# A minibinder for the RsbRD N-terminal domain protein of Desulfonatronum

The target is the RsbT co-antagonist protein RsbRD N-terminal domain-containing protein from Desulfonatronum.

Target sequence: MTNDIIELLKENRSMLVERWTEATLRTYPSESARFYSKEKDQFLNPVGHAMGKGLSEIFDAMLAGLDVQQIRPMLDSMVRIRAVQGFAPSNSLAFLLFIKKIIRDELGAEIQSKGLEKQLAAFEERVDGVLLVAFDVYAQCRQTLSDIKNSEFINRHTQLLKRANLMSEETRLS

Starting binder: DDDAEEAADVLESLLDLADEGDDERSGILFYMIALYGSILYRALKSDDDPDSPSARRRRRLFHRARRYWDDYEDR

Predicted starting complex, target first:
Amino acid sequence: MTNDIIELLKENRSMLVERWTEATLRTYPSESARFYSKEKDQFLNPVGHAMGKGLSEIFDAMLAGLDVQQIRPMLDSMVRIRAVQGFAPSNSLAFLLFIKKIIRDELGAEIQSKGLEKQLAAFEERVDGVLLVAFDVYAQCRQTLSDIKNSEFINRHTQLLKRANLMSEETRLS
Amino acid sequence: DDDAEEAADVLESLLDLADEGDDERSGILFYMIALYGSILYRALKSDDDPDSPSARRRRRLFHRARRYWDDYEDR
């Protein structure tokens, strides 16, 4: 018998992570969400693979109280995928907050009856910390993505100009 | 159609960048290549003329992307 939020969350881990993963995949359009939940090939479905693995790891890391250095690589796949897919910044990372509502929806009555509200609030601060780290990863991903686009544009323009021997900004090849 | 050809153009550029071996960008290229590969996969399943030059190009790029993924994952 435990009066401890961490033990209560551990007892419900599989259900909580499953709900978290399902909620995250529902942020995609219905056809995509169905595909992401079913396709097992990691190349064809990096989204489903990254979310299933990453949310499980992050949940365990929060239970264990791991620090920022340990959590950052666990966010990498999920956050990079969202950044590449072009979600708005808030929408790219909001899925990390879903666990707060899920815990309260599924376990709220038990948390209240056991007087664990303050312990839950302390655990939810770990979720806030995860979000801040995810923002750092997201920002880095968006910068790298921007650099990739600029490199491709420059490479294409340079080759065309060299071939055509032209240096006019107003000149366009048709 | 036009979206599939644009995705093929982007994927080809990404694969060319990956061949340059820039490790700082490899983590982003890895997921971009997979996501654009998935777009081509779905386009290939719906192609009206699977033997057209554009469909053959999309197949070649998809297989090249798959190889890059498999090689990267083995590192």

Every structure and outcome here comes from computer prediction, not from measurement.

## Binder helix 2 and its surroundings

Q: Does L17R/M32F/R66K weaken or strengthen the predicted association with the target?

A: It weakens it, and the binder can no longer be placed with confidence. In the starting design, binder Met32 lies against target Val84, Leu145 and Ile148, binder Arg66 forms a salt bridge with target Asp41, and binder Leu17 only grazes target Ile148. A rigid ring may fit poorly where flexible methionine sits, but any of the swaps could be responsible.

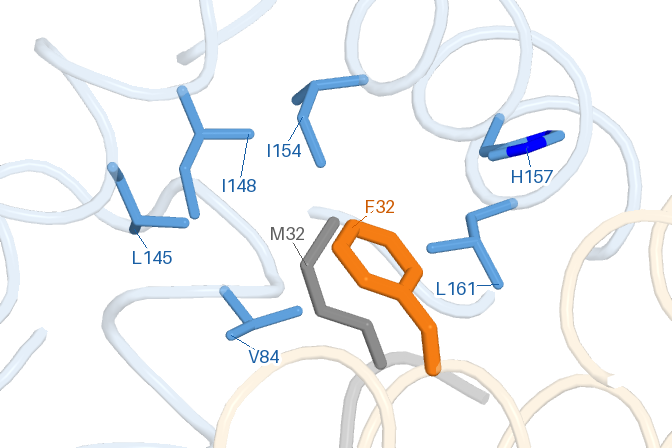
M32F near target Val84, Leu145 and Ile148, with the old side chain gray, the new one orange and target residues blue. Only one of the repeated predictions is pictured each time, with dashes for its possible hydrogen bonds; a bond that most other predictions lack is treated as absent in the text.

Q: In which direction does R25E/A65G push predicted binding?

A: Upward, making this the running best. Binder position 25 moves from target Thr144 to Ile148, while position 65, now without a side chain, nearly loses target Phe43. Binder Glu24 gains a salt bridge to target Arg80, and binder Ile28 reaches target Leu145. Helix 2 may be settling differently, though neither swap can be credited alone.

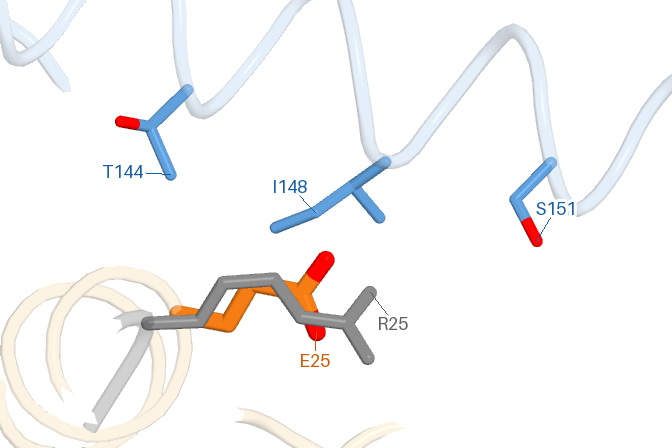
R25E beside target Thr144, Ile148 and Ser151.

Q: Where does E24Y/G37Y stand relative to the running best in predicted binding?

A: Far behind, with no reliable placement on the target. Tyrosine at binder position 24 gives up the charge that pairs with target Arg80. At binder position 37, it puts a large ring where glycine just brushes target Phe43, so crowding is plausible too.

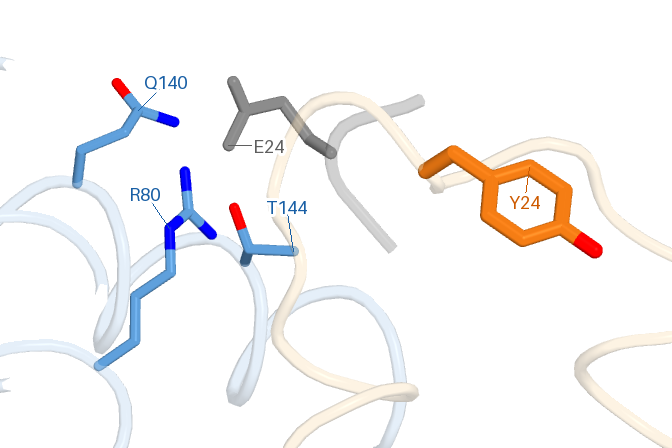
E24Y laid onto the earlier design's pose, with target Arg80, Gln140 and Thr144.

Q: Is I28S/R66K predicted to be harmful or helpful to the complex?

A: Very harmful, and the binding mode becomes uncertain. Binder Ile28 rests against target Cys141, Thr144 and Leu145, a largely nonpolar patch that small, polar serine would cover poorly. Binder Lys66 keeps the charge that attracts target Asp41, but with less reach. Both R66K variants lack a dependable pose, although that swap is never tried alone.

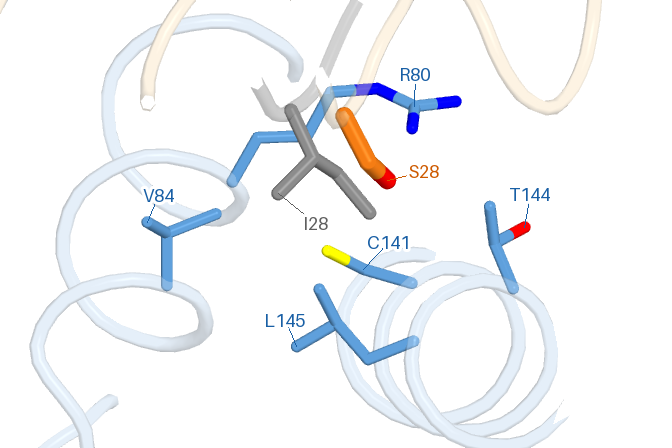
I28S among target Arg80, Val84, Cys141, Thr144 and Leu145.

Q: After G27P/F30A, is the binder expected to bind more or less avidly?

A: Less avidly, it seems. Binder Pro27 makes fuller contact with target Arg80 than glycine does, but binder Glu24 loses its salt bridge to that arginine. Binder position 30 has no lasting target contact as either residue. Proline may distort helix 2, or losing the phenylalanine may loosen the binder's fold.

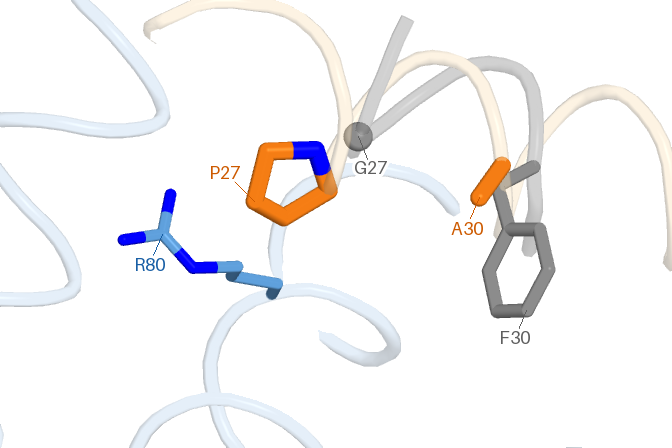
G27P and F30A, with target Arg80.

## Binder positions 35 to 38

Q: Briefly: L35W and predicted binding?

A: It impairs it. Both side chains at binder position 35 touch target Gln85, so the larger ring finds no new partner. Meanwhile binder Glu24 loses its salt bridge to target Arg80, and binder Ser38 its hydrogen bond to the backbone of target Leu44. The bulk probably nudges the helix out of place.

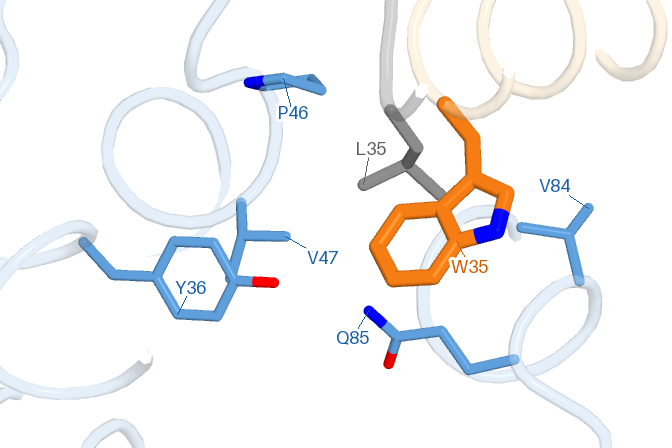
L35W near target Tyr36, Pro46, Val47, Val84 and Gln85.

Q: Does S38G weaken or strengthen the modelled association?

A: It strengthens it and becomes the running best. Binder Gly38 gives up serine's contact and hydrogen bond with target Leu44, and the bridge from binder Glu24 to target Arg80 goes too, so neither is essential. Binder Asp3 and Glu6 gain salt bridges to target Arg163, and Glu6 another to target Arg156. The Arg163 bridges also appear with G27P/F30A, however, so the contacts do not clearly explain the gain.

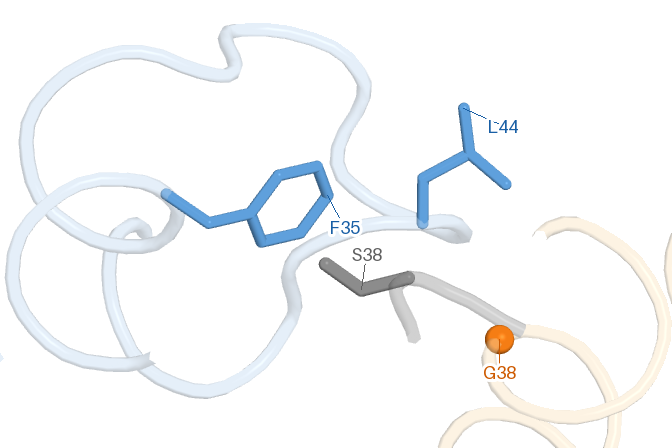
S38G beside target Phe35 and Leu44.

Q: In which direction does G37A push predicted binding?

A: Nowhere; it stays about level and is not kept. The added methyl group at binder position 37 makes fuller contact with target Phe43, while binder Glu6 loses its bridge to target Arg156. Alanine evidently fits, but brings no clear benefit by itself.

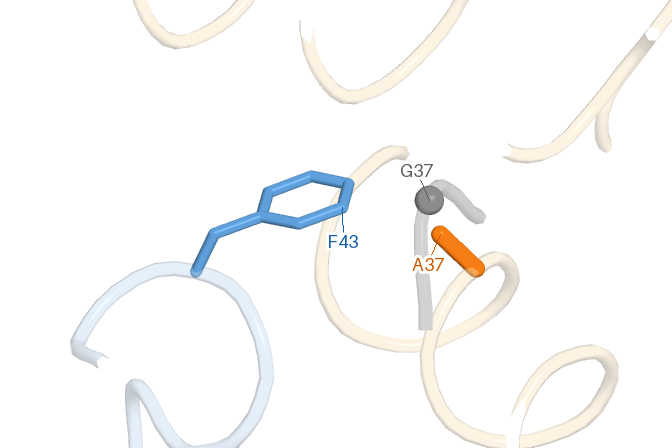
G37A next to target Phe43.

## Around target Val84 and Phe43

Q: Where does I28L/G37A/F62I stand against the running best in computed binding?

A: Ahead, and all three swaps carry forward. Binder Leu28 keeps target Cys141, Thr144 and Leu145 and adds Arg80 and Val84. Binder Ala37 meets target Phe43, while binder Ile62 largely withdraws from target Phe43 and Leu44. Elsewhere, binder Tyr41 gains target Phe35, and binder Arg42 hydrogen-bonds to target Ser32.

Since G37A alone is neutral, the gain probably involves the other swaps. Leucine branches farther from the backbone than isoleucine, which may suit this patch.

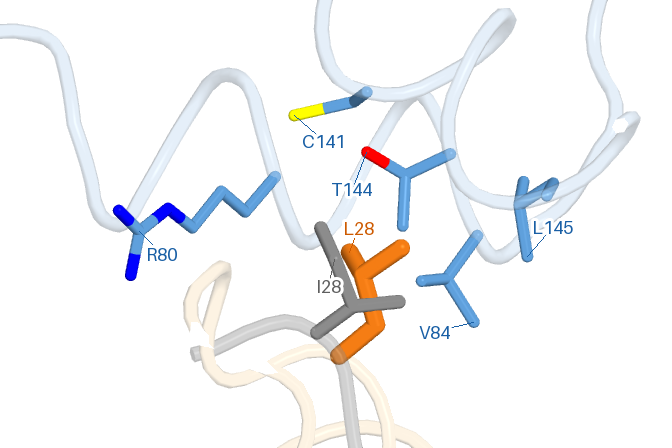
I28L among target Arg80, Val84, Cys141, Thr144 and Leu145.

Q: Is L28M/Y41F/R66D harmful or helpful to the modelled complex?

A: Harmful. Binder Met28 loses target Val84, while binder Phe41 retains tyrosine's contacts with target Phe35 and Leu44. Binder Asp66 still touches target Phe43, but replaces the salt bridge to target Asp41 with a like charge. Poorer nonpolar fit and charge repulsion may both contribute.

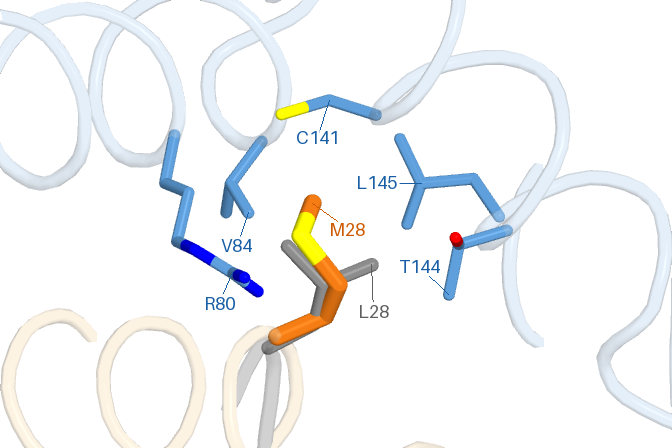
L28M with target Arg80, Val84, Cys141, Thr144 and Leu145.

Q: After A7Y/A37V/W69R, is binding predicted to be more or less avid?

A: Much less avid, despite new contacts. Binder Tyr7 hydrogen-bonds to the backbone of target Leu160, and binder Val37 still meets target Phe43. Binder Arg69 gains a salt bridge to target Asp41 and keeps Phe43, but loses tryptophan's contact with Gln42. Binder Leu28 also slips off target Val84. Arginine may be a poor substitute for a broad ring against Phe43, or branched valine may crowd the same spot.

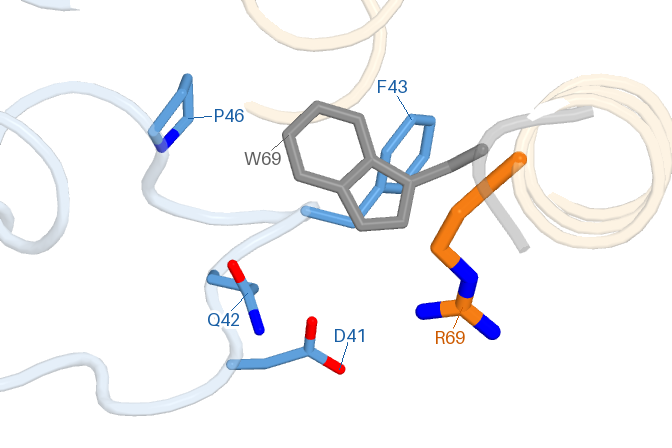
W69R near target Asp41, Gln42, Phe43 and Pro46.

## The edges of the interface

Q: Briefly: L17R/F30V/S54A and expected binding?

A: It improves it, giving a new running best. Binder Leu17 has no lasting target contact, whereas Arg17 lays its long side chain against target Ile148 and hydrogen-bonds to Ser151. Binder positions 30 and 54 stay off the target, so any effect there is presumably indirect. Arg17 is the visible change, but it is not isolated, and it also features in the weaker variant of the first trial.

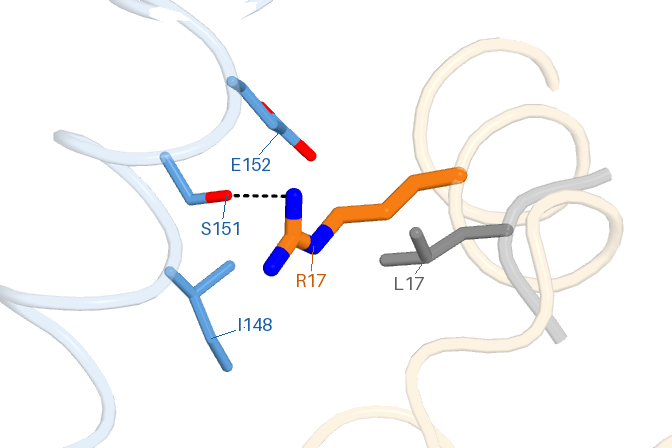
L17R beside target Ile148, Ser151 and Glu152.

Q: Does Y68I/E73M weaken or strengthen the predicted association?

A: It does neither, and the running best stands. Binder position 68 is away from the target as either residue, and Met73 gives up only a glancing contact with target Gln42. This end of helix 3 seems tolerant of change.

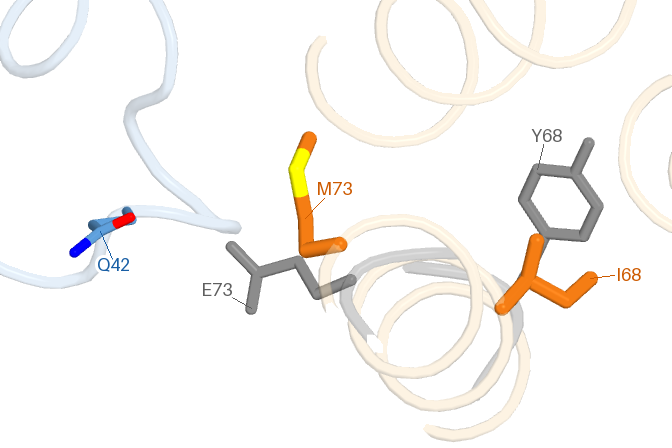
E73M and Y68I, with target Gln42.

Q: In which direction does R17N/M32I/Y72L push computed binding?

A: It stays put, and the swaps are not kept. The shorter binder Asn17 loses target Ile148 and Ser151. Binder Ile32 keeps target Val84 and trades Leu145 for His157, while binder position 72 remains off the target. Either Arg17's contacts matter less than they appear to, or another swap compensates.

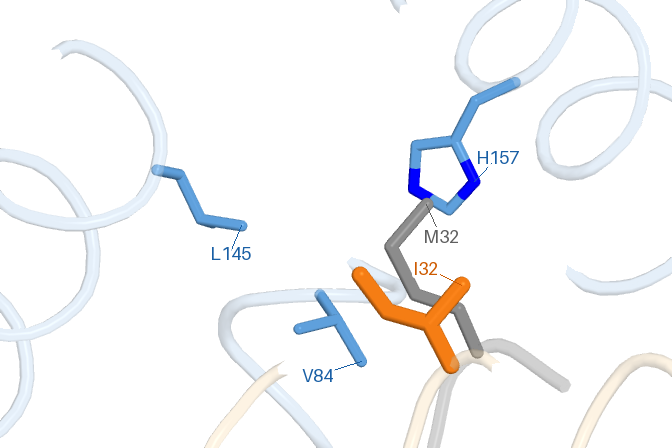
M32I near target Val84, Leu145 and His157.

Q: Where does E25L/Y41N/E73S stand relative to the running best in predicted binding?

A: Behind. Binder Leu25 still touches target Ile148, but binder Arg17 and Leu29 both lose it. Binder Asn41 keeps target Leu44 yet no longer reaches Phe35, plausibly for want of a ring. Binder Ser73 drops only the faint contact with target Gln42, so the other two swaps are likelier causes.

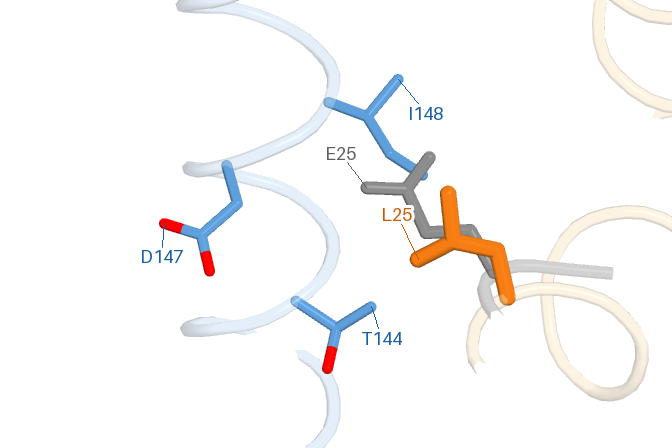
E25L beside target Thr144, Asp147 and Ile148.

## Along binder helix 2

Q: Is E20F/L28E/R42T expected to harm or help the complex?

A: It harms it greatly. Binder Glu28 forms a salt bridge with target Arg80, but loses Val84 and sets a charge against Cys141 and Leu145, which probably costs more than the bridge returns. Binder Thr42 loses arginine's hydrogen bond to target Ser32 and most of its contact with Phe35. Binder position 20 stays clear of the target.

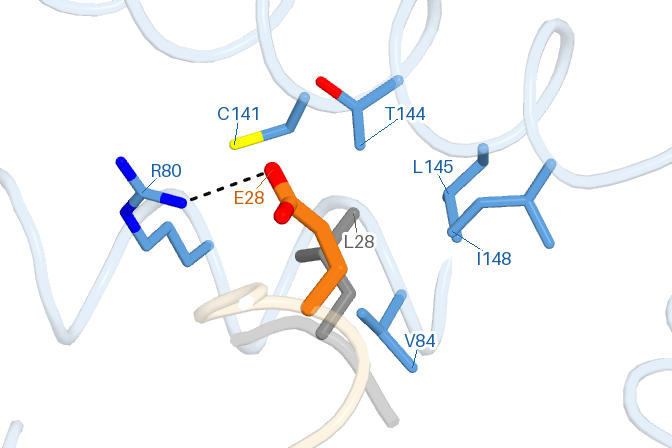
L28E among target Arg80, Val84, Cys141, Thr144, Leu145 and Ile148.

Q: After E25D/L28F/Y31W, does the modelled binder hold the target more or less avidly?

A: Far less avidly, it seems. The shorter binder Asp25 only skims target Thr144 and Ile148, and binder Phe28 loses target Arg80 and Val84. Binder Trp31 keeps target Pro46, Ser77, Arg80 and Ile81, but loses tyrosine's hydrogen bond to Ser77. Two enlarged side chains a turn apart may keep the helix from seating closely.

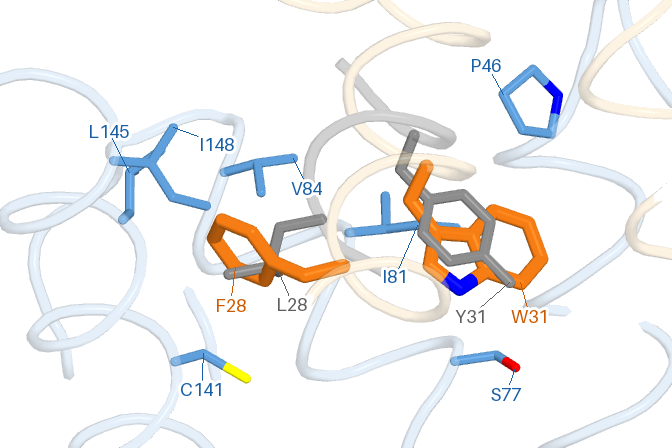
Y31W and L28F with target Pro46, Ser77, Ile81, Val84, Cys141, Leu145 and Ile148.

## The whole interface

The best design comes from the twelfth trial and carries L17R/R25E/I28L/F30V/G37A/S38G/S54A/F62I/A65G. Its interface is confidently modelled, and its predicted binding is far better than that of the start.

Final binder: DDDAEEAADVLESLLDRADEGDDEESGLLVYMIALYAGILYRALKSDDDPDSPAARRRRRLIHRGRRYWDDYEDR

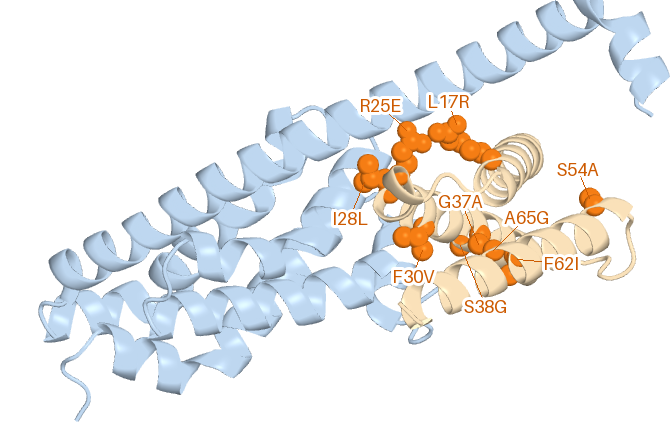
The final complex, with the target pale blue, the binder pale orange and side chains that differ from the start as orange spheres.

The predictions favor a snug, mostly nonpolar face on binder helix 2, though most preferences are inferred from combined swaps. Binder position 28 does best as leucine, spanning target Arg80, Val84, Cys141, Thr144 and Leu145. Binder Tyr31 offers a ring to target Pro46 and Ile81 and a hydroxyl to Ser77. At binder position 32, methionine or isoleucine serves against target Val84, and position 35 prefers leucine to tryptophan.

Around target Phe43, the predictions favor small residues at binder positions 34 and 37, alongside Trp69 and an Arg66 that pairs with target Asp41. Nearby, glycine beats serine at binder position 38, and binder Tyr41 and Arg42 cover target Phe35. At the other end, binder Arg17, Glu25 and Leu29 gather around target Ile148.

The predictions argue against polar, charged or aromatic residues at binder position 28, extra bulk at 31, 35 or 37, and proline at 27. They also discourage replacing Arg66 or Trp69, or giving up close nonpolar contact to gain a salt bridge.